# Side-chain choices in a minibinder for a carboxymuconolactone decarboxylase family protein

The target is a carboxymuconolactone decarboxylase family protein from Pseudomonadota.

Target sequence: MNVSALNTQTLPSALAAGGRITEAYEAVWDALWMQPHLSSQLLELCRLRLARFHQAPAELELRRDTGLDPGKADSLLTGNYFRDPQFSPAERAVLEFTEIYAQDPAAISDDLADAVKEHFGEAGLMCLIEALGFIDGRIRLALIFSTLHTAGTPAHGALS

Starting binder: SYDPDAVRLLELEIKYLEEFEVFFKGLKKKYGGMNPKEIVELAKFFKVMKETLQAILKAIEAS

Computed backbone of the complex, before any changes:
Amino acid sequence: MNVSALNTQTLPSALAAGGRITEAYEAVWDALWMQPHLSSQLLELCRLRLARFHQAPAELELRRDTGLDPGKADSLLTGNYFRDPQFSPAERAVLEFTEIYAQDPAAISDDLADAVKEHFGEAGLMCLIEALGFIDGRIRLALIFSTLHTAGTPAHGALS
Amino acid sequence: SYDPDAVRLLELEIKYLEEFEVFFKGLKKKYGGMNPKEIVELAKFFKVMKETLQAILKAIEAS
């Protein structure tokens, strides 16, 4: 199999080339965006913050939730969410948790976890941990497939 | 007792990580010489993630 058979523009297409993993991936992805504890807009903010951490261009351009305000997304991506009144205390608790998770999950303090639980309960914190692990992993995998694609097809030569 | 939506998501993620291990062995076998640092870091991340989620599920099942 040549490299171009695995080089796709999107992660779902790359996983489909991998066979049985596609069904398992889609089951998690669908369940994540439909669970009742964290809104799809909040999950999108978390996904974008993780994409920013990894400097993942395709993930930064992606919008899974099309209802998210572009100005709010821009504020999140520039690192200004602490000073922007359009982010609620509940959103700030989750985004602070997400930022430390991206750097080092072992550095998450009881205070960060308690702040999330205050707004979303234990079930919401559990869903957040499950969501961040899955989303972070998919961004890492998308970056690897982007690297394989660039090696076979130089259409977007530099990834920053 | 644990929330059934969170437990279901946990179980789905563990199944995904099991399928990822099979997929990744194929990827590593074919492309392991290209950029081993990022491939190694990806494998480490998913291994730790799977071990963490399995420990949580085991704790839930024991309670």

All structures and binding outcomes here are computed predictions, not measurements.

## The middle of the two binder helices

The first design mutates helix 1 of the starting binder, which is the parent sequence until a better one replaces it. Glu13→Gly removes a side chain lying against target Val28 and Glu130, and Phe20→Leu shrinks one touching target Ile21 and Leu141. The pair is predicted to destabilize the complex severely, leaving no reliable pose. Lost packing and glycine's poor helix propensity are both plausible causes.

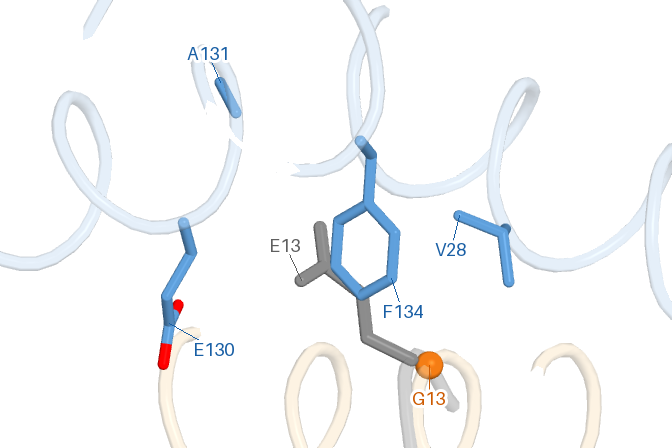
Glu13→Gly, with the old side chain in gray, the new residue in orange, and target Val28, Glu130, Ala131 and Phe134 in blue. Only one of the repeated predictions is pictured each time, with dashes for its possible hydrogen bonds; the description keeps to bonds found in a majority of the models.

Leu42→Arg changes a helix 2 residue nestled against target Arg140, Leu141 and Ile144. The prediction is a much less stable complex, with no dependable placement. Arginine probably fits badly because it brings positive charge to a hydrophobic patch beside another arginine.

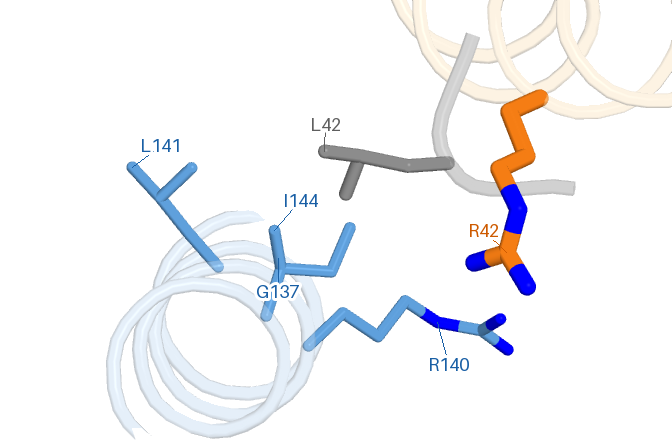
Leu42→Arg, overlaid on the parent pose beside target Arg140, Leu141 and Ile144.

Glu13→Pro alters only the position facing target Val28 and Glu130. It is predicted to be strongly destabilizing. No convincing pose emerges, likely because proline interrupts the helix's backbone hydrogen bonding.

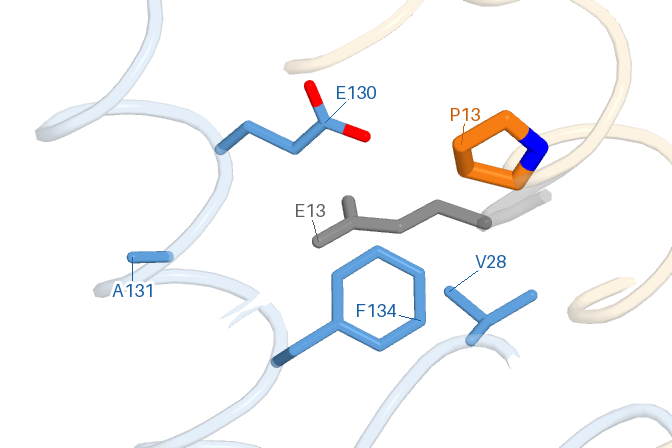
Glu13→Pro near target Val28, Glu130 and Phe134.

Met49→Ile replaces a helix 2 side chain resting on target Gly133 and Phe134. Predicted stability falls, though less steeply than in the preceding designs. The new contacts are uncertain, but isoleucine branches close to the backbone and may not follow the surface as flexible methionine can.

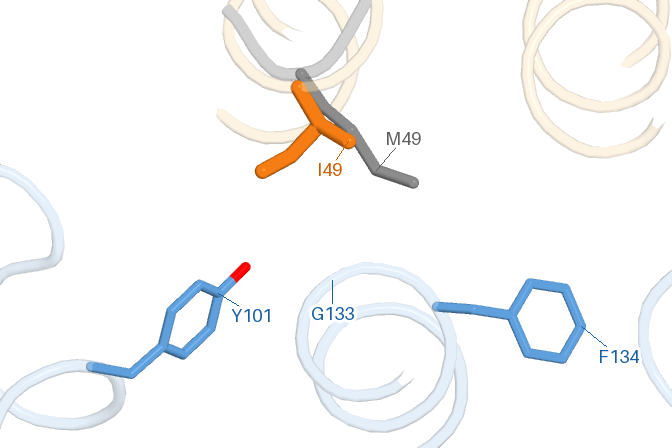
Met49→Ile near target Tyr101, Gly133 and Phe134.

The next design combines Glu19→Phe and Phe45→Ala. Binder Glu19 forms a salt bridge with target Arg20 and touches target Ile21 and Ala24, while binder Phe45 covers target Asp136, Gly137 and Arg140. Together the mutations are predicted to destabilize the complex greatly, and the pose becomes unreliable. Losing the charge pair, the ring's packing or both could be responsible.

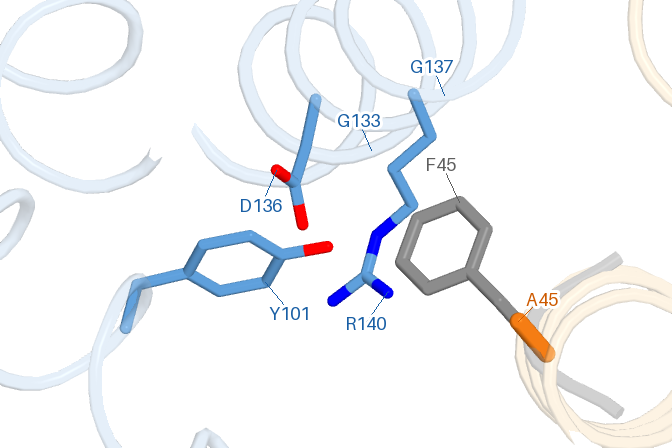
Phe45→Ala, overlaid on the parent pose beside target Asp136, Gly137 and Arg140.

## The rim and the face of helix 1

Glu38→Ala trims a residue early in helix 2 that only grazes target Ile144 and Thr147. Predicted stability is essentially unchanged, and the mutation is not kept. Alanine still brushes target Ile144, and binder Tyr31 picks up target Thr153. The glutamate apparently contributes little.

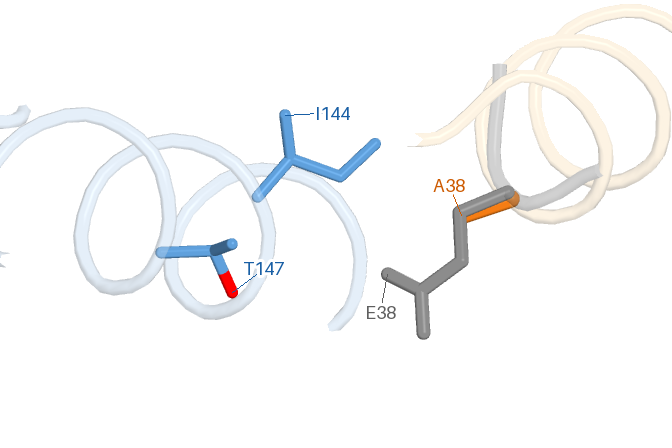
Glu38→Ala beside target Ile144 and Thr147.

Leu10→Met and Phe23→Val come together in helix 1, where the leucine contacts target Met126 and the phenylalanine meets target Gly18, Ile21 and Phe145. A large destabilization is predicted, with no trustworthy pose. Valine may be too short to replace the ring, although the methionine could also be at fault.

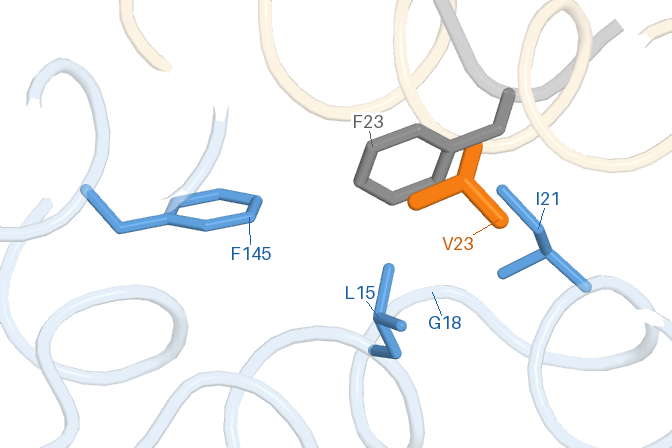
Phe23→Val, overlaid on the parent pose beside target Gly18, Ile21 and Phe145.

Ile39→Leu reshapes a helix 2 residue in marginal contact with target Ile144. This mutation is predicted to stabilize the complex and joins the parent sequence. Leucine touches the same residue just as lightly, so the contacts do not explain the gain. Its greater helix propensity might.

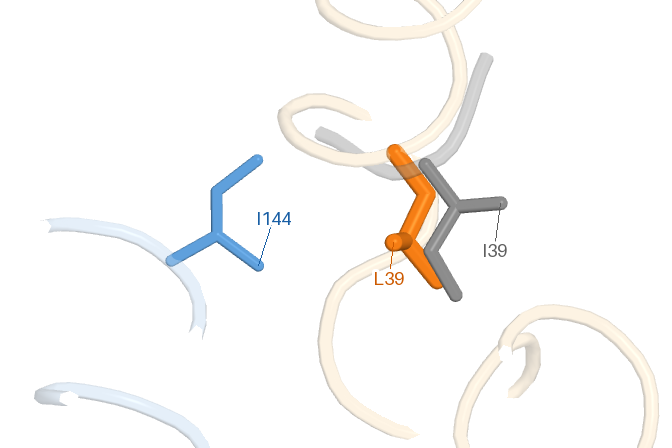
Ile39→Leu beside target Ile144.

Tyr16→Ser removes a helix 1 ring seated among target Ile21, Ala24, Tyr25 and Phe134. The complex is predicted to be far less stable, and the binder cannot be placed with confidence. Small, polar serine presumably leaves this hydrophobic pocket unfilled.

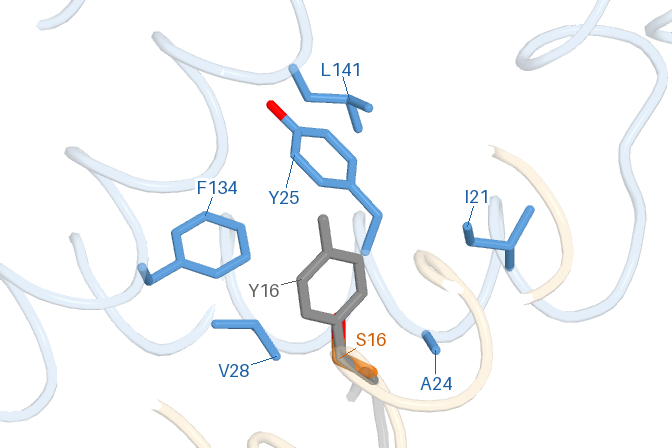
Tyr16→Ser, overlaid on the parent pose among target Ile21, Ala24, Tyr25 and Phe134.

## Around target Glu130 and Phe134

Leu53→Lys puts a charge on helix 2 where leucine scarcely reaches target Glu130. The design is predicted to stabilize the complex and becomes the parent sequence. Lysine forms a salt bridge with that glutamate, the likely source of the gain. The pose also shifts: binder Pro36 meets target Leu148, binder Asp3 stops packing against target His37, and binder Phe45 leaves target Asp136 and Gly137. Binder Glu13 now sits near the like charge of target Glu130.

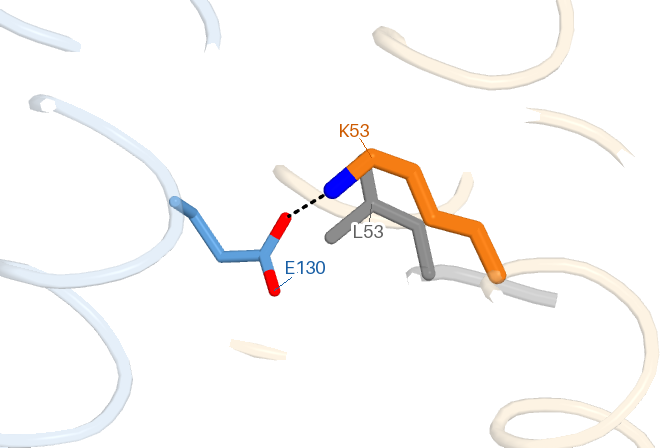
Leu53→Lys beside target Glu130.

Tyr16→Phe takes just the hydroxyl off the ring contacting target Ile21, Ala24, Tyr25 and Phe134. The predicted effect is neutral, so tyrosine stays. Phenylalanine keeps all those neighbors, while binder Asp3 regains packing with target His37 and binder Leu12 reaches target Val28. The hydroxyl seems dispensable.

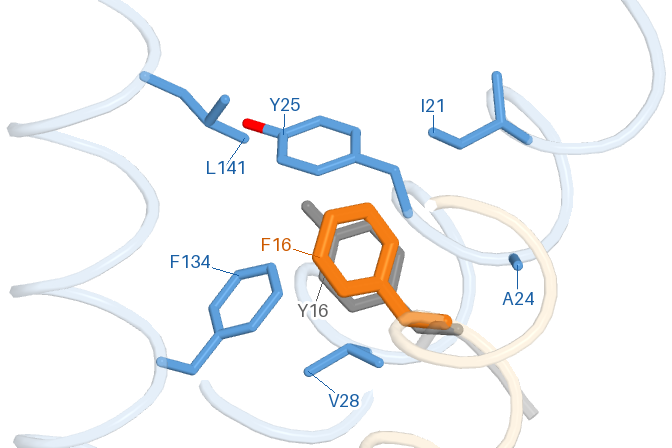
Tyr16→Phe among target Ile21, Ala24, Tyr25 and Phe134.

Tyr16→Ile offers the same pocket a branched aliphatic side chain. This is predicted to destabilize the complex sharply, and no clear pose results. Taken with serine and phenylalanine, it suggests that hydrophobicity alone is insufficient and that the pocket needs a ring's reach and flat shape.

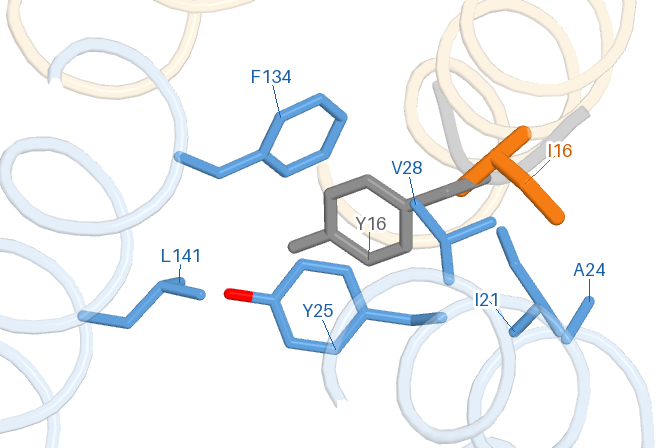
Tyr16→Ile among target Ile21, Ala24, Tyr25 and Phe134.

## Along the target's contact helices

Leu12→Val shortens a helix 1 residue leaning on target Ala27. Predicted stability drops steeply, and the binder's position becomes uncertain. Valine's shorter reach and weaker preference for helices may both matter, conservative as the mutation looks.

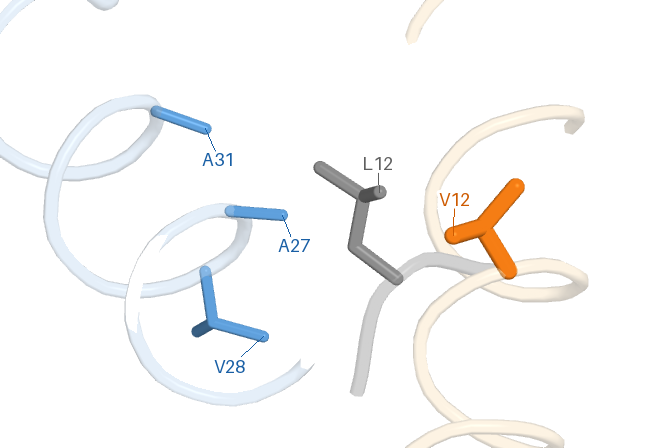
Leu12→Val, overlaid on the parent pose beside target Ala27, Val28 and Ala31.

Phe46→Ile replaces a helix 2 ring lying over target Gly137 and Leu141. The predicted result is a major destabilization. Isoleucine makes no lasting target contact and the pose moves. Binder Glu38 and Leu39 lose target Ile144, binder Leu39 replaces Pro36 against target Leu148, and binder Phe45 returns to target Gly137. Reaching the hollow over a glycine probably takes a large side chain.

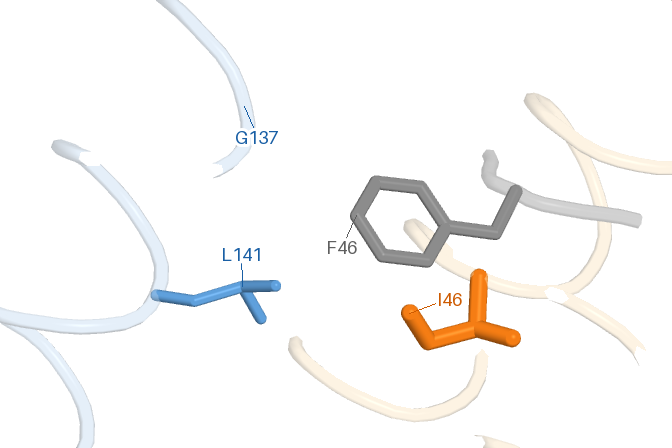
Phe46→Ile beside target Gly137 and Leu141.

Glu13→His exchanges the acid that touches target Val28 and crowds the negative charge of target Glu130. It is predicted to stabilize the complex greatly and is carried forward. Histidine hydrogen-bonds to target Glu130 and fits against it and target Gly133 and Phe134. Binder Asp3, Leu10 and Leu39 also gain packing with target His37, Glu130 and Phe145, respectively. Glycine and proline removed the charge too, albeit in an earlier parent sequence, so the benefit likely depends on supplying a bonding partner while preserving the helix.

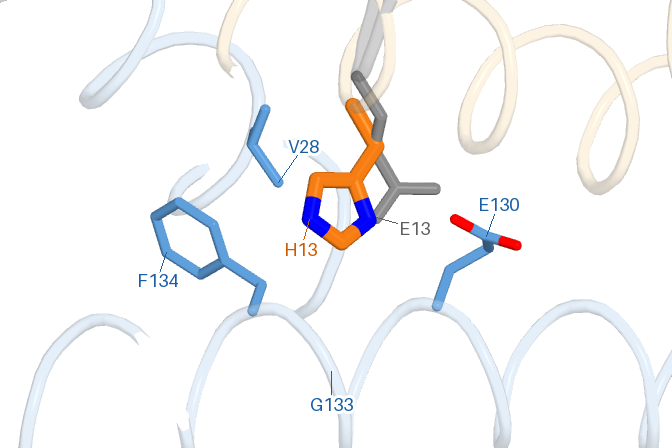
Glu13→His near target Val28, Glu130, Gly133 and Phe134.

Asn35→Leu in the binder's loop accompanies Phe45→Glu in helix 2. Neither old residue holds a consistent target contact in the current parent sequence. The pair is predicted to stabilize the complex, and both are kept. Binder Leu35 still has no regular partner, but binder Glu45 forms a salt bridge with target Arg140. Elsewhere, binder Phe23 gains target Ala14 and binder Leu27 loses target Phe145. The salt bridge is a plausible explanation, though neither mutation is tested alone.

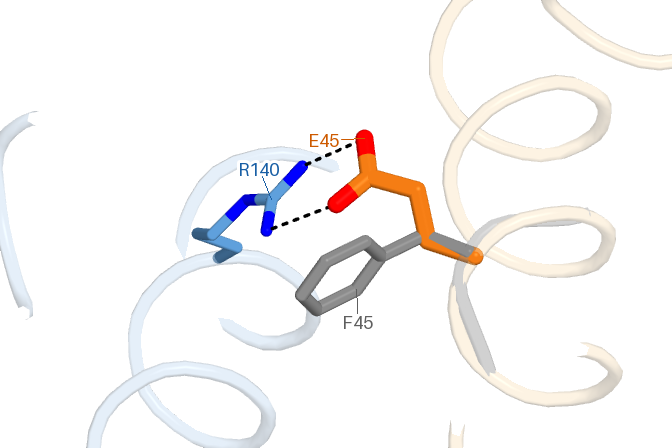
Phe45→Glu beside target Arg140.

## The interface as a whole

The best design carries Glu13→His, Asn35→Leu, Ile39→Leu, Phe45→Glu and Leu53→Lys. It is predicted to form a far more stable complex than the starting binder, with a confidently modelled interface.

Final binder: SYDPDAVRLLELHIKYLEEFEVFFKGLKKKYGGMLPKELVELAKEFKVMKETKQAILKAIEAS

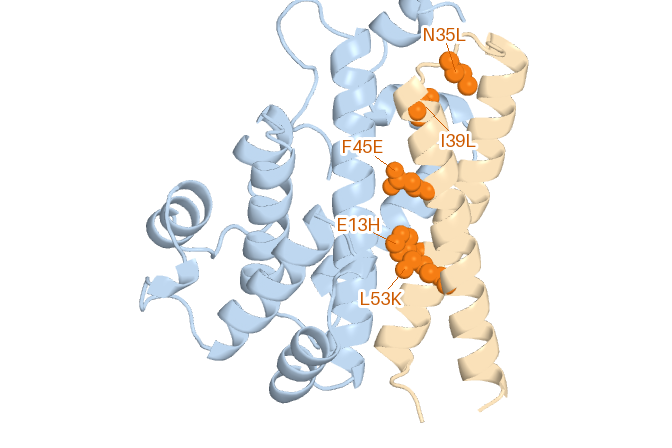
The final complex, with the target in pale blue, the binder in pale orange and the mutated side chains as orange spheres.

The predictions favor a well-filled hydrophobic center. On the binder, that means an aromatic ring at 16 between target Ile21 and Phe134, phenylalanine at 46 over target Gly137, and leucines at 12 and 42. Binder Phe20, Phe23 and the salt-bridging Glu19 also look worth retaining, though the evidence comes from paired mutations.

Around that center, they favor partners for the target's charges: binder His13 and Lys53 for target Glu130 and, less certainly, binder Glu45 for target Arg140. At the binder's rim, leucine is preferred to isoleucine at 39, and position 38 tolerates alanine.

They disfavor proline at binder position 13, an acid there beside target Glu130, arginine at 42, a small polar residue at 16, and the β-branched replacements tried at 12, 16, 46 and 49.